Target, a UBP-type domain-containing protein from Actinomycetes: MSECVHVAELPRPEPDPLSETCRECAADGTHPVQLRLCLACGHVGCCDSSVGRHATGHFRSTGHAVMRSFERGESWRWCFADGSIV
Starting binder, a nanobody: QVQLQESGGGLVQAGGSLRLSCAASRSDYEIVMWNWYRQPPGMQRELVATILDNGRIDYADSVKGRFTISRDRARNTVYLQMNSLKPEDTGVYYCNALIYYRGYRTPDSYWGQGTQVTVSS

Backbone model:
Amino acid sequence: MSECVHVAELPRPEPDPLSETCRECAADGTHPVQLRLCLACGHVGCCDSSVGRHATGHFRSTGHAVMRSFERGESWRWCFADGSIV
Amino acid sequence: QVQLQESGGGLVQAGGSLRLSCAASRSDYEIVMWNWYRQPPGMQRELVATILDNGRIDYADSVKGRFTISRDRARNTVYLQMNSLKPEDTGVYYCNALIYYRGYRTPDSYWGQGTQVTVSS
């Protein structure tokens, strides 16, 4: 199967997380429901069930299309551009 | 919010079979991926099997040929048929679903409470 073009452009190895939690949530005074890690740069944002939806916001502002779950024990990735699991 | 409920665990002799089920509560959402994970005693949770909405299926190497994942879309239910069970398959089995609500750009992850599988020698 062809790899998603956005996955093909990702750094190897995966970047270190820039923070332990969503810094935008801390700044906004909101609570992240689940965390996501940007695989292009290491940004840690909150999921769309969170008030801030900061992982989606990070995609919109940077174009970094691929993130993974940053929840312990989860191993899935998502491409915002393709709207799919990758 | 959605709730996932596993069933079908139990005690079985090596070489035996079990079928696990996991049902999602009905509501207006789309399940884009089902996963089965297991947590062996004293170890970290590990992925066992995946089925995506588009029909793609993946298995951990340790269970290939012995385990089969399947789903019933009408019942919002995923299954794990486990054949030729080994003591090493012992652990708590968790279902996990990625669920896509209207208005979201990405799915969220949901977990069941787990069901114990014990394989005796």
């Amino acid at each position: 199967m062809s790899e998603c073009v956005h996955v093909a452009e990702l750094p190897r190895p995966e970047p270190d997380p820039l923070s332990e939690t969503c810094r935008e949530c801390a700044a906004d005074g909101t609570h992240p429901v689940q965390l996501r890690l940007c695989l292009a740069c290491g940004h840690v944002g909150c999921c769309d069930s969170s008030v801030g939806r900061h992982a989606t916001g990070h995609f919109r502002s940077t174009g970094h299309a691929v993130m993974r779950s940053f929840e312990r024990g989860e191993s899935w990735r998502w491409c915002f551009a393709d709207g799919s699991i990758v | 919010q959605v709730q996932l409920q596993e069933s079908g665990g139990g005690l079985v002799q090596a070489g035996g079979s079990l079928r696990l089920s996991c049902a999602a509560s009905r509501s207006d959402y789309e399940i884009v991926m089902w996963n089965w994970y297991r947590q062996p005693p004293g170890m970290q949770r590990e992925l066992v099997a995946t089925i995506l909405d588009n029909g793609r299926i993946d298995y951990a190497d340790s269970v290939k040929g012995r385990f089969t994942i399947s789903r019933d879309r009408a019942r919002n239910t995923v299954y794990l048929q486990m054949n030729s069970l080994k003591p090493e398959d012992t652990g708590v089995y968790y279902c996990n679903a990625l669920i896509y609500y209207r208005g979201y750009r990405t799915p969220d992850s949901y977990w069941g409470q787990g069901t114990q599988v014990t394989v005796s020698s």

Every structure and every binding outcome here comes from computation; nothing has been measured in a lab. Numbering simply runs along each chain as shown, not by an antibody scheme.

The modelled site on the target mixes greasy and charged surface. W76, W78, M67, F80 and I85 offer hydrophobic contact, while R36, D48, R53, R60 and E74 bring charge. The binder meets it mostly with CDR3, its longest loop. L98, T106 and P107 lie against the tryptophans, D108 forms a salt bridge with R36, and Y104 and R105 reach the D48 to R60 side. Outside CDR3, M33 and L52 touch the W76/I85 patch, and the framework residues Y37 and W111 add hydrogen bonds to S75 and E74. Each step below is compared with the incumbent, the best design so far.

Problem: Y101F/R105Y changes two CDR3 residues. Y101 has no lasting target contact. R105 packs on T56 and F80, holds D48 and W78 through its backbone, and sits near the like-charged R60. What is the expected binding outcome?

Solution: Probably improved binding, so both substitutions are carried forward. Y105 keeps the backbone bonds and the packing, and adds packing and a hydrogen bond to R60. Removing a positive charge beside R60 may help, but the two changes are not separated here.

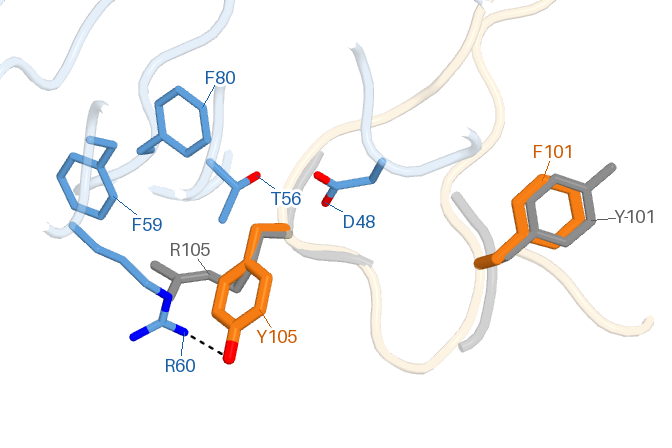
Y101F and R105Y beside target residues D48, T56, F59, R60 and F80, with the old side chains in gray, the new ones in orange and the target in blue. Each close-up shows one of several predicted models, with close polar atoms joined by dashes; a bond that most other predictions lack is treated as absent in the text.

Problem: G103Y/D108K stays in CDR3. G103 gives a backbone hydrogen bond to R53. D108 pairs with R36, packs on C47 and hydrogen-bonds to S49. Should I expect the pair to leave binding to the target intact, or change it?

Solution: Change it, much for the worse, by prediction; the incumbent stays. Y103 keeps the backbone bond, while K108 loses the salt bridge and packs on Q34 and S49. Putting a positive charge near R36 is a likely cause, though G103Y may contribute.

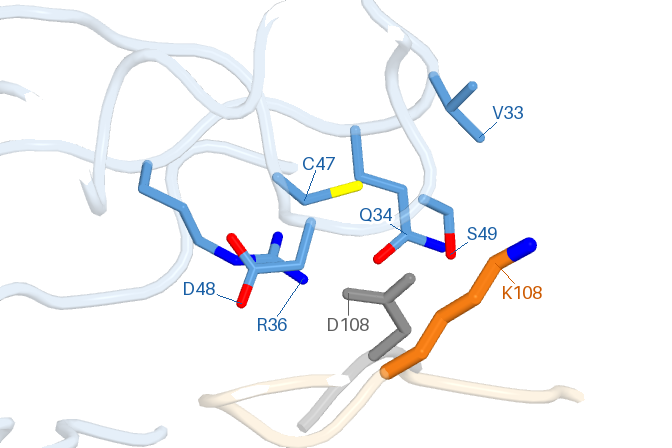
D108K beside target residues V33, Q34, R36, C47, D48 and S49.

Problem: Y104S trims a CDR3 tyrosine that packs on D48, S49 and R53 and hydrogen-bonds to S49. How should the variant be ranked against the incumbent in binding the target?

Solution: Below it, in the predicted ranking, so Y104 remains. S104 touches only D48. T106 gains a hydrogen bond to D48, but Y105 loses its backbone bond to W78 and P107 its packing on W76. The small side chain probably leaves too much of the surface uncovered.

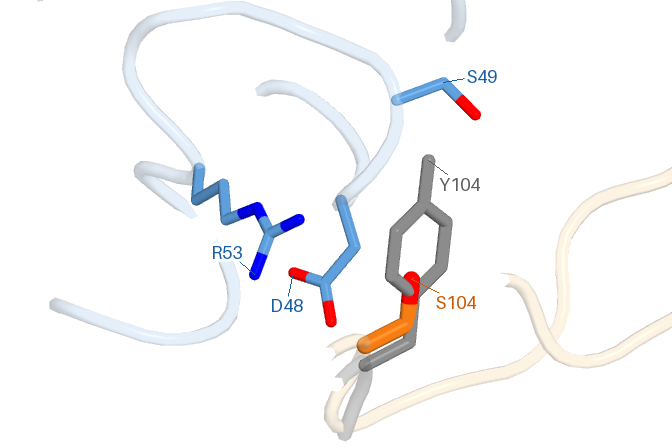
Y104S beside target residues D48, S49 and R53.

Problem: N96D/Y104E adds two acids to CDR3. N96 only grazes E74, while Y104 makes the contacts with D48, S49 and R53 just described. Any binding penalty?

Solution: Yes, a large predicted one, and the incumbent stays. D96 now faces the like-charged E74, and E104 keeps only its packing on D48. New hydrogen bonds from T106 to D48 and S109 to W76 do not make up for this, and Y105 loses its bond to R60. Negative charge placed near E74 and D48 is a plausible cause, shared between the two substitutions.

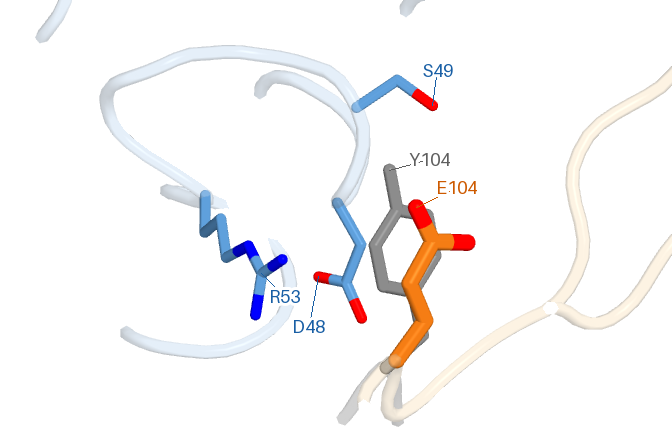
Y104E beside target residues D48, S49 and R53.

Problem: D53N/T106S pairs a CDR2 change with a CDR3 one. D53 has no steady target contact. T106 packs on M67, W78 and F80, and its backbone bonds to D48. Can the pair be regarded as beneficial for engagement of the target?

Solution: Yes, it is predicted to be beneficial, and it becomes the incumbent. S106 keeps the backbone bond and the packing on W78 and F80 but gives up M67, while N53 still touches nothing. The contacts don't account for the gain, and neither substitution can claim it alone.

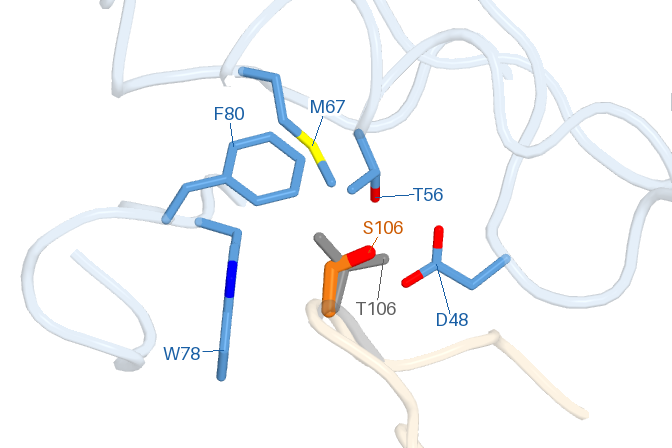
T106S beside target residues D48, T56, M67, W78 and F80.

Problem: Y104E/D108Q returns to two CDR3 positions. Y104 packs on D48, S49 and R53 and bonds to S49; D108 pairs with R36, packs on C47 and bonds to S49. What is the expected binding outcome?

Solution: Probably diminished binding, so neither change is kept. E104 packs only on D48, and Q108 packs on C47 and D48 without the salt bridge. The backbone bond from P107 to R36 goes too. An acid close to D48 may be part of the problem, but the pair hides each share.

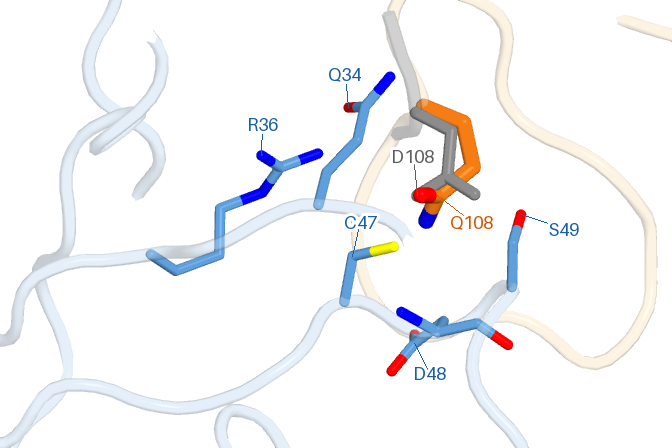
D108Q beside target residues Q34, R36, C47, D48 and S49.

Problem: Y105W/S106Y enlarges two neighbours in CDR3. Y105 packs on T56, R60 and F80 and hydrogen-bonds to R60; S106 packs on W78 and F80 and bonds to D48 through its backbone. Should I expect this to leave binding intact, or change it?

Solution: Change it, much for the worse, in the model's view; the incumbent stands. Y106 reaches many residues, from R36 and C47 to M67 and W76, and W105 still packs well but drops the side-chain bond to R60. Meanwhile Y100 loses W78, and P107 loses W76 and its bond to R36. The added bulk probably displaces neighbours that were already well placed.

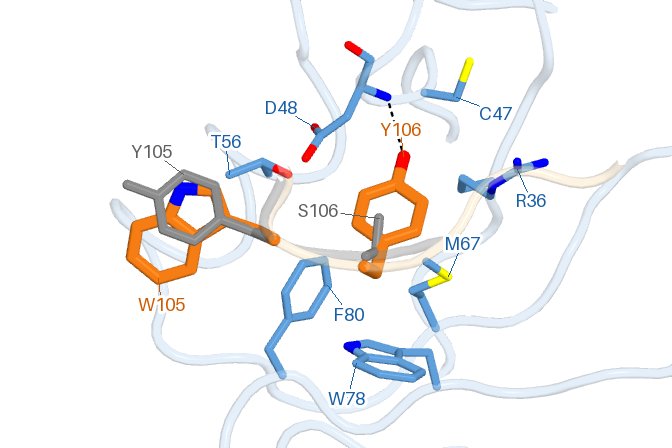
Y105W and S106Y beside target residues R36, C47, D48, T56, M67, W78 and F80.

Problem: Y100L swaps an aromatic CDR3 residue that packs on W78 for a smaller, aliphatic one. How should the variant be ranked against the incumbent?

Solution: Above it, by prediction, so L100 is carried forward. The new side chain hardly meets W78, so the interface shows contact lost rather than gained. The contacts don't explain this improvement.

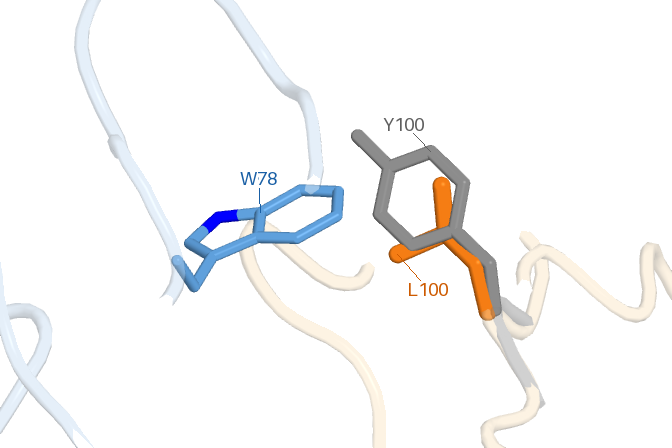
Y100L beside target residue W78.

Problem: Y105R puts the starting design's arginine back in CDR3. Y105 packs on T56, R60 and F80, hydrogen-bonds to R60, and holds D48 and W78 through its backbone. Any binding penalty?

Solution: None, and no bonus either, as far as the prediction can tell; Y105 stays. R105 keeps the backbone bonds and the packing on T56 and F80, but sits near R60 with the same charge, and S106 loses its backbone bond to D48. The shared contacts may be what keeps the two level.

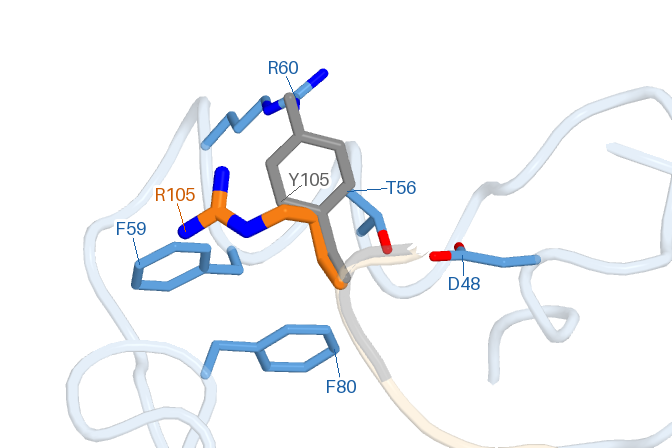
Y105R beside target residues D48, T56, F59, R60 and F80.

Problem: M33L/S106L/P107V changes one CDR1 residue and two in CDR3. M33 packs on W76 and I85, S106 on W78 and F80, and P107 on W76 and W78. S106 and P107 also make backbone bonds, to D48 and R36. Can the trio be regarded as beneficial?

Solution: No, it is predicted to be strongly detrimental, and the incumbent stays. L33 loses W76. L106 spreads onto R36, C47 and M67, and V107 keeps its contacts. V32 and D108 each lose a packing contact. A bulky residue at 106 may again be disruptive, though three changes are tangled together.

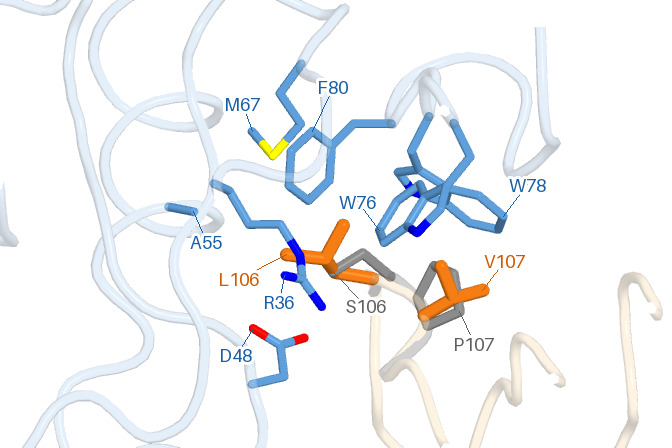
S106L and P107V beside target residues R36, D48, A55, M67, W76, W78 and F80.

Problem: L52W/L100F/D108N touches CDR2 once and CDR3 twice. L52 packs on I85, L100 barely meets W78, and D108 pairs with R36, packs on C47 and bonds to S49. What is the expected binding outcome?

Solution: Probably diminished binding, so all three are dropped. W52 still packs on I85 and F100 gains W78. N108 hydrogen-bonds to R36 and S49, but has no charge to offer R36. That lost charge may matter, but the trial cannot separate it from the two larger side chains.

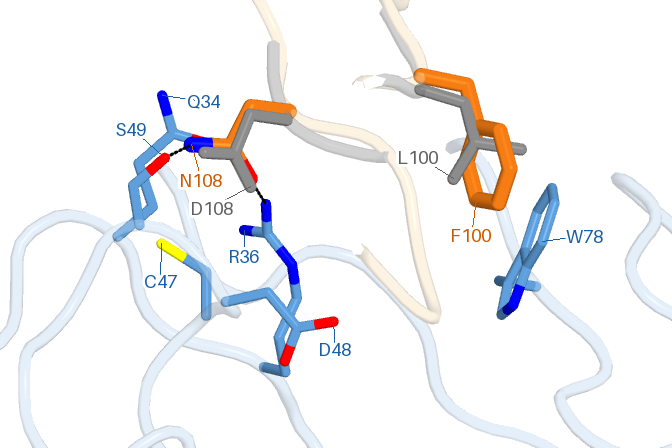
L100F and D108N beside target residues Q34, R36, C47, D48, S49 and W78.

Problem: L98P/Y104R alters both ends of the CDR3 contact. L98 packs on W76; Y104 packs on D48, S49 and R53 and bonds to S49. Should I expect binding to stay intact, or change?

Solution: Change, much for the worse, by prediction; the incumbent remains. P98 still packs on W76, but R104 has no steady target contact, and P107 loses its bond to R36. Like charge between R104 and R53 is a plausible reason for the lost contact, while the share due to L98P is unknown.

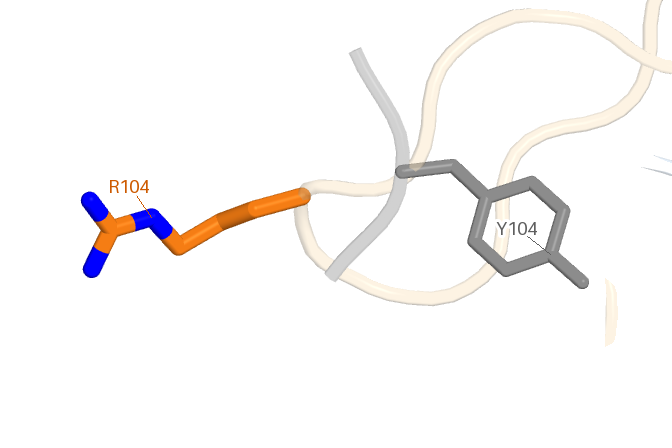
Y104R, with the old binder laid onto the new pose and no target residue close enough to be drawn.

Problem: N96L/Y104D/D108T makes three CDR3 changes. N96 has no steady contact, Y104 covers D48, S49 and R53, and D108 pairs with R36, packs on C47 and bonds to S49. How should the variant be ranked against the incumbent?

Solution: Above it, in the predicted ranking, and all three are carried forward. L96 packs on E74. D104 forms a salt bridge with R53 despite sitting near the like-charged D48. T108 gives up R36 but packs on and bonds to S49. L98 also gains I85, and S109 a bond to Q34. The new contacts may outweigh the lost salt bridge, but no single change earns the credit.

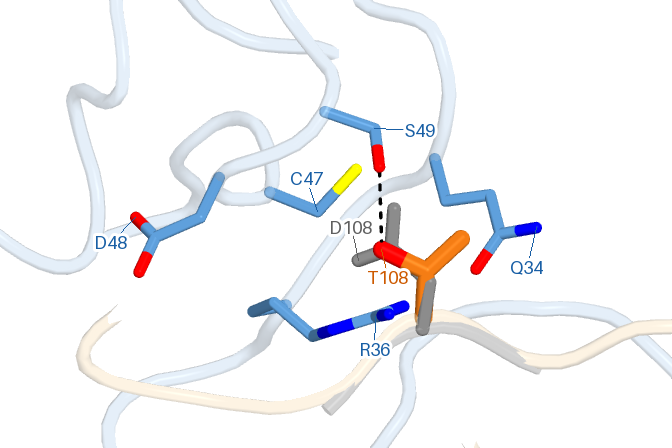
D108T beside target residues Q34, R36, C47, D48 and S49.

Problem: L98F/D104W brings two aromatic rings into CDR3. L98 packs on W76 and I85; D104 packs on D48 and pairs with R53. Any binding penalty?

Solution: Yes, a large predicted one, so the incumbent stays. F98 loses I85, and W104 packs on D48 and S49 without the salt bridge. L96 also leaves E74, and T108 trades S49 for Q34. The larger rings probably fit less well, though which one does more harm is unclear.

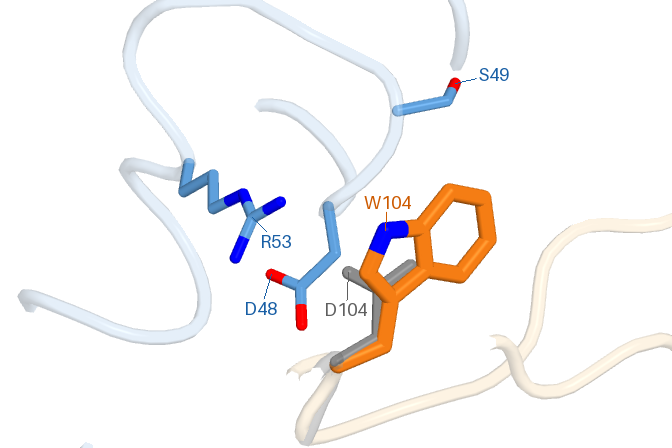
D104W beside target residues D48, S49 and R53.

Problem: L98Y/F101E pairs a change at a buried-looking contact with one at the margin of CDR3. L98 packs on W76 and I85, while F101 only brushes S49. Can the pair be regarded as beneficial?

Solution: No, it is predicted to be detrimental, and neither change is kept. Y98 holds W76 but loses I85, and E101 touches nothing steadily. V32 gains I85, while L52 loses it and L96 loses E74. A larger, more polar side chain at 98 may suit this greasy patch less well, but F101E could also contribute.

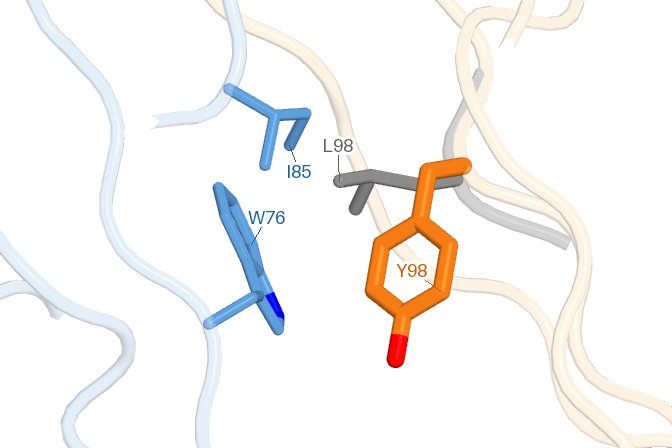
L98Y beside target residues W76 and I85.

Problem: P107E/S109D adds two acids late in CDR3. P107 packs on W76 and W78 and bonds to R36 through its backbone; S109 hydrogen-bonds to Q34 and E74. What is the expected binding outcome?

Solution: Probably much diminished binding, and the incumbent stands. The model cannot place either new residue reliably, so their contacts can't be read. Extra negative charge near E74 is a likely problem, with the blame shared between the two.

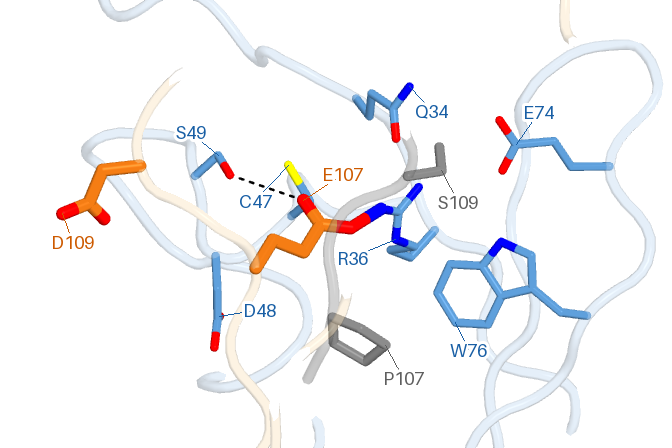
P107E and S109D beside target residues Q34, R36, C47, D48, S49, E74 and W76.

Problem: D104Y restores the earlier CDR3 tyrosine on its own. D104 packs on D48, despite their like charge, and forms a salt bridge with R53. Should I expect this to leave binding intact, or change it?

Solution: Leave it about intact, by prediction, so D104 stays. Y104 packs on D48, S49 and R53 and bonds to S49, while T108 loses its packing on S49. Broad aromatic contact seems to stand in for the salt bridge. This also hints that the earlier three-way gain owes little to Y104D alone.

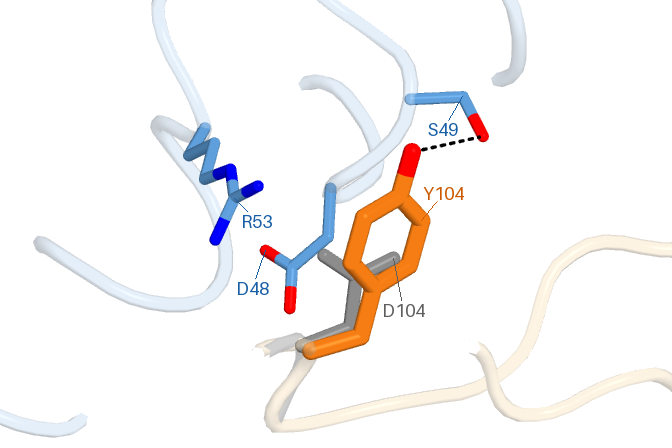
D104Y beside target residues D48, S49 and R53.

Problem: L98F/D104S/S106I changes three CDR3 contacts. L98 packs on W76 and I85, D104 pairs with R53, and S106 packs on W78 and F80 and bonds to D48. How should the variant be ranked against the incumbent?

Solution: Far below it, in the predicted ranking, so none is kept. F98 loses I85, and S104 keeps only D48. I106 adds C47 and M67, while L96 loses E74. Losing the charge that pairs with R53 probably hurts, but the other two changes may matter as much.

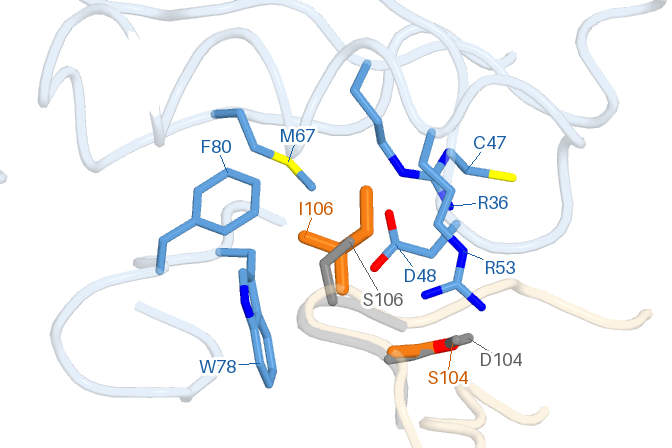
D104S and S106I beside target residues R36, C47, D48, R53, M67, W78 and F80.

The last incumbent is therefore the overall best, predicted to bind far better than the start. It carries D53N, N96L, Y100L, Y101F, Y104D, R105Y, T106S and D108T.

Final binder: QVQLQESGGGLVQAGGSLRLSCAASRSDYEIVMWNWYRQPPGMQRELVATILNNGRIDYADSVKGRFTISRDRARNTVYLQMNSLKPEDTGVYYCLALILFRGDYSPTSYWGQGTQVTVSS

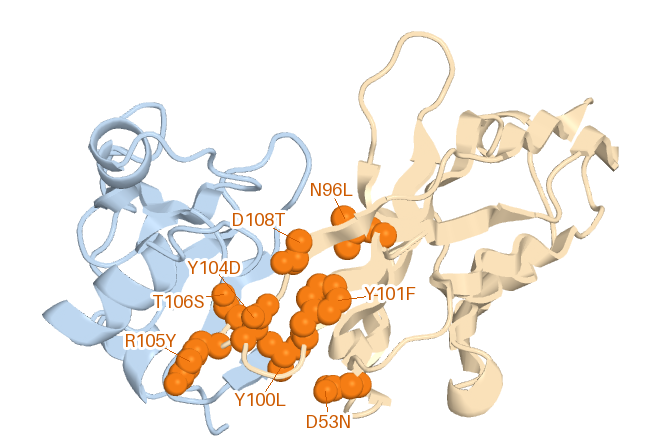
The whole final complex, with the target in pale blue, the binder in pale orange, and the side chains that differ from the start as orange spheres.

What does this target want from a binder? The predictions favor a CDR3 that carries most of the interface, with M33 and L52 supporting it at W76 and I85. Position 98 favors leucine: proline, phenylalanine and tyrosine all come with losses, though never tested alone. Position 96 seems to suit a hydrophobic residue beside E74, and an acid there looks risky.

Position 104 needs either broad contact or a fitting charge for R53. Tyrosine and aspartate come out level, serine alone falls short, and glutamate, arginine and tryptophan appear only in losing combinations. At 105, tyrosine and arginine also come out level, helped perhaps by the backbone bonds they share. Position 106 favors a small residue, since tyrosine, leucine and isoleucine gain contacts yet appear only in variants that rank far lower. P107, lying on W76 and W78, is best left alone on present evidence.

At 108, threonine belongs to a winning set even without the salt bridge to R36, so an acid is not essential; lysine is the one to avoid. The broader caution is to keep extra negative charge away from E74, and not to take a longer list of contacts for a better predicted binder.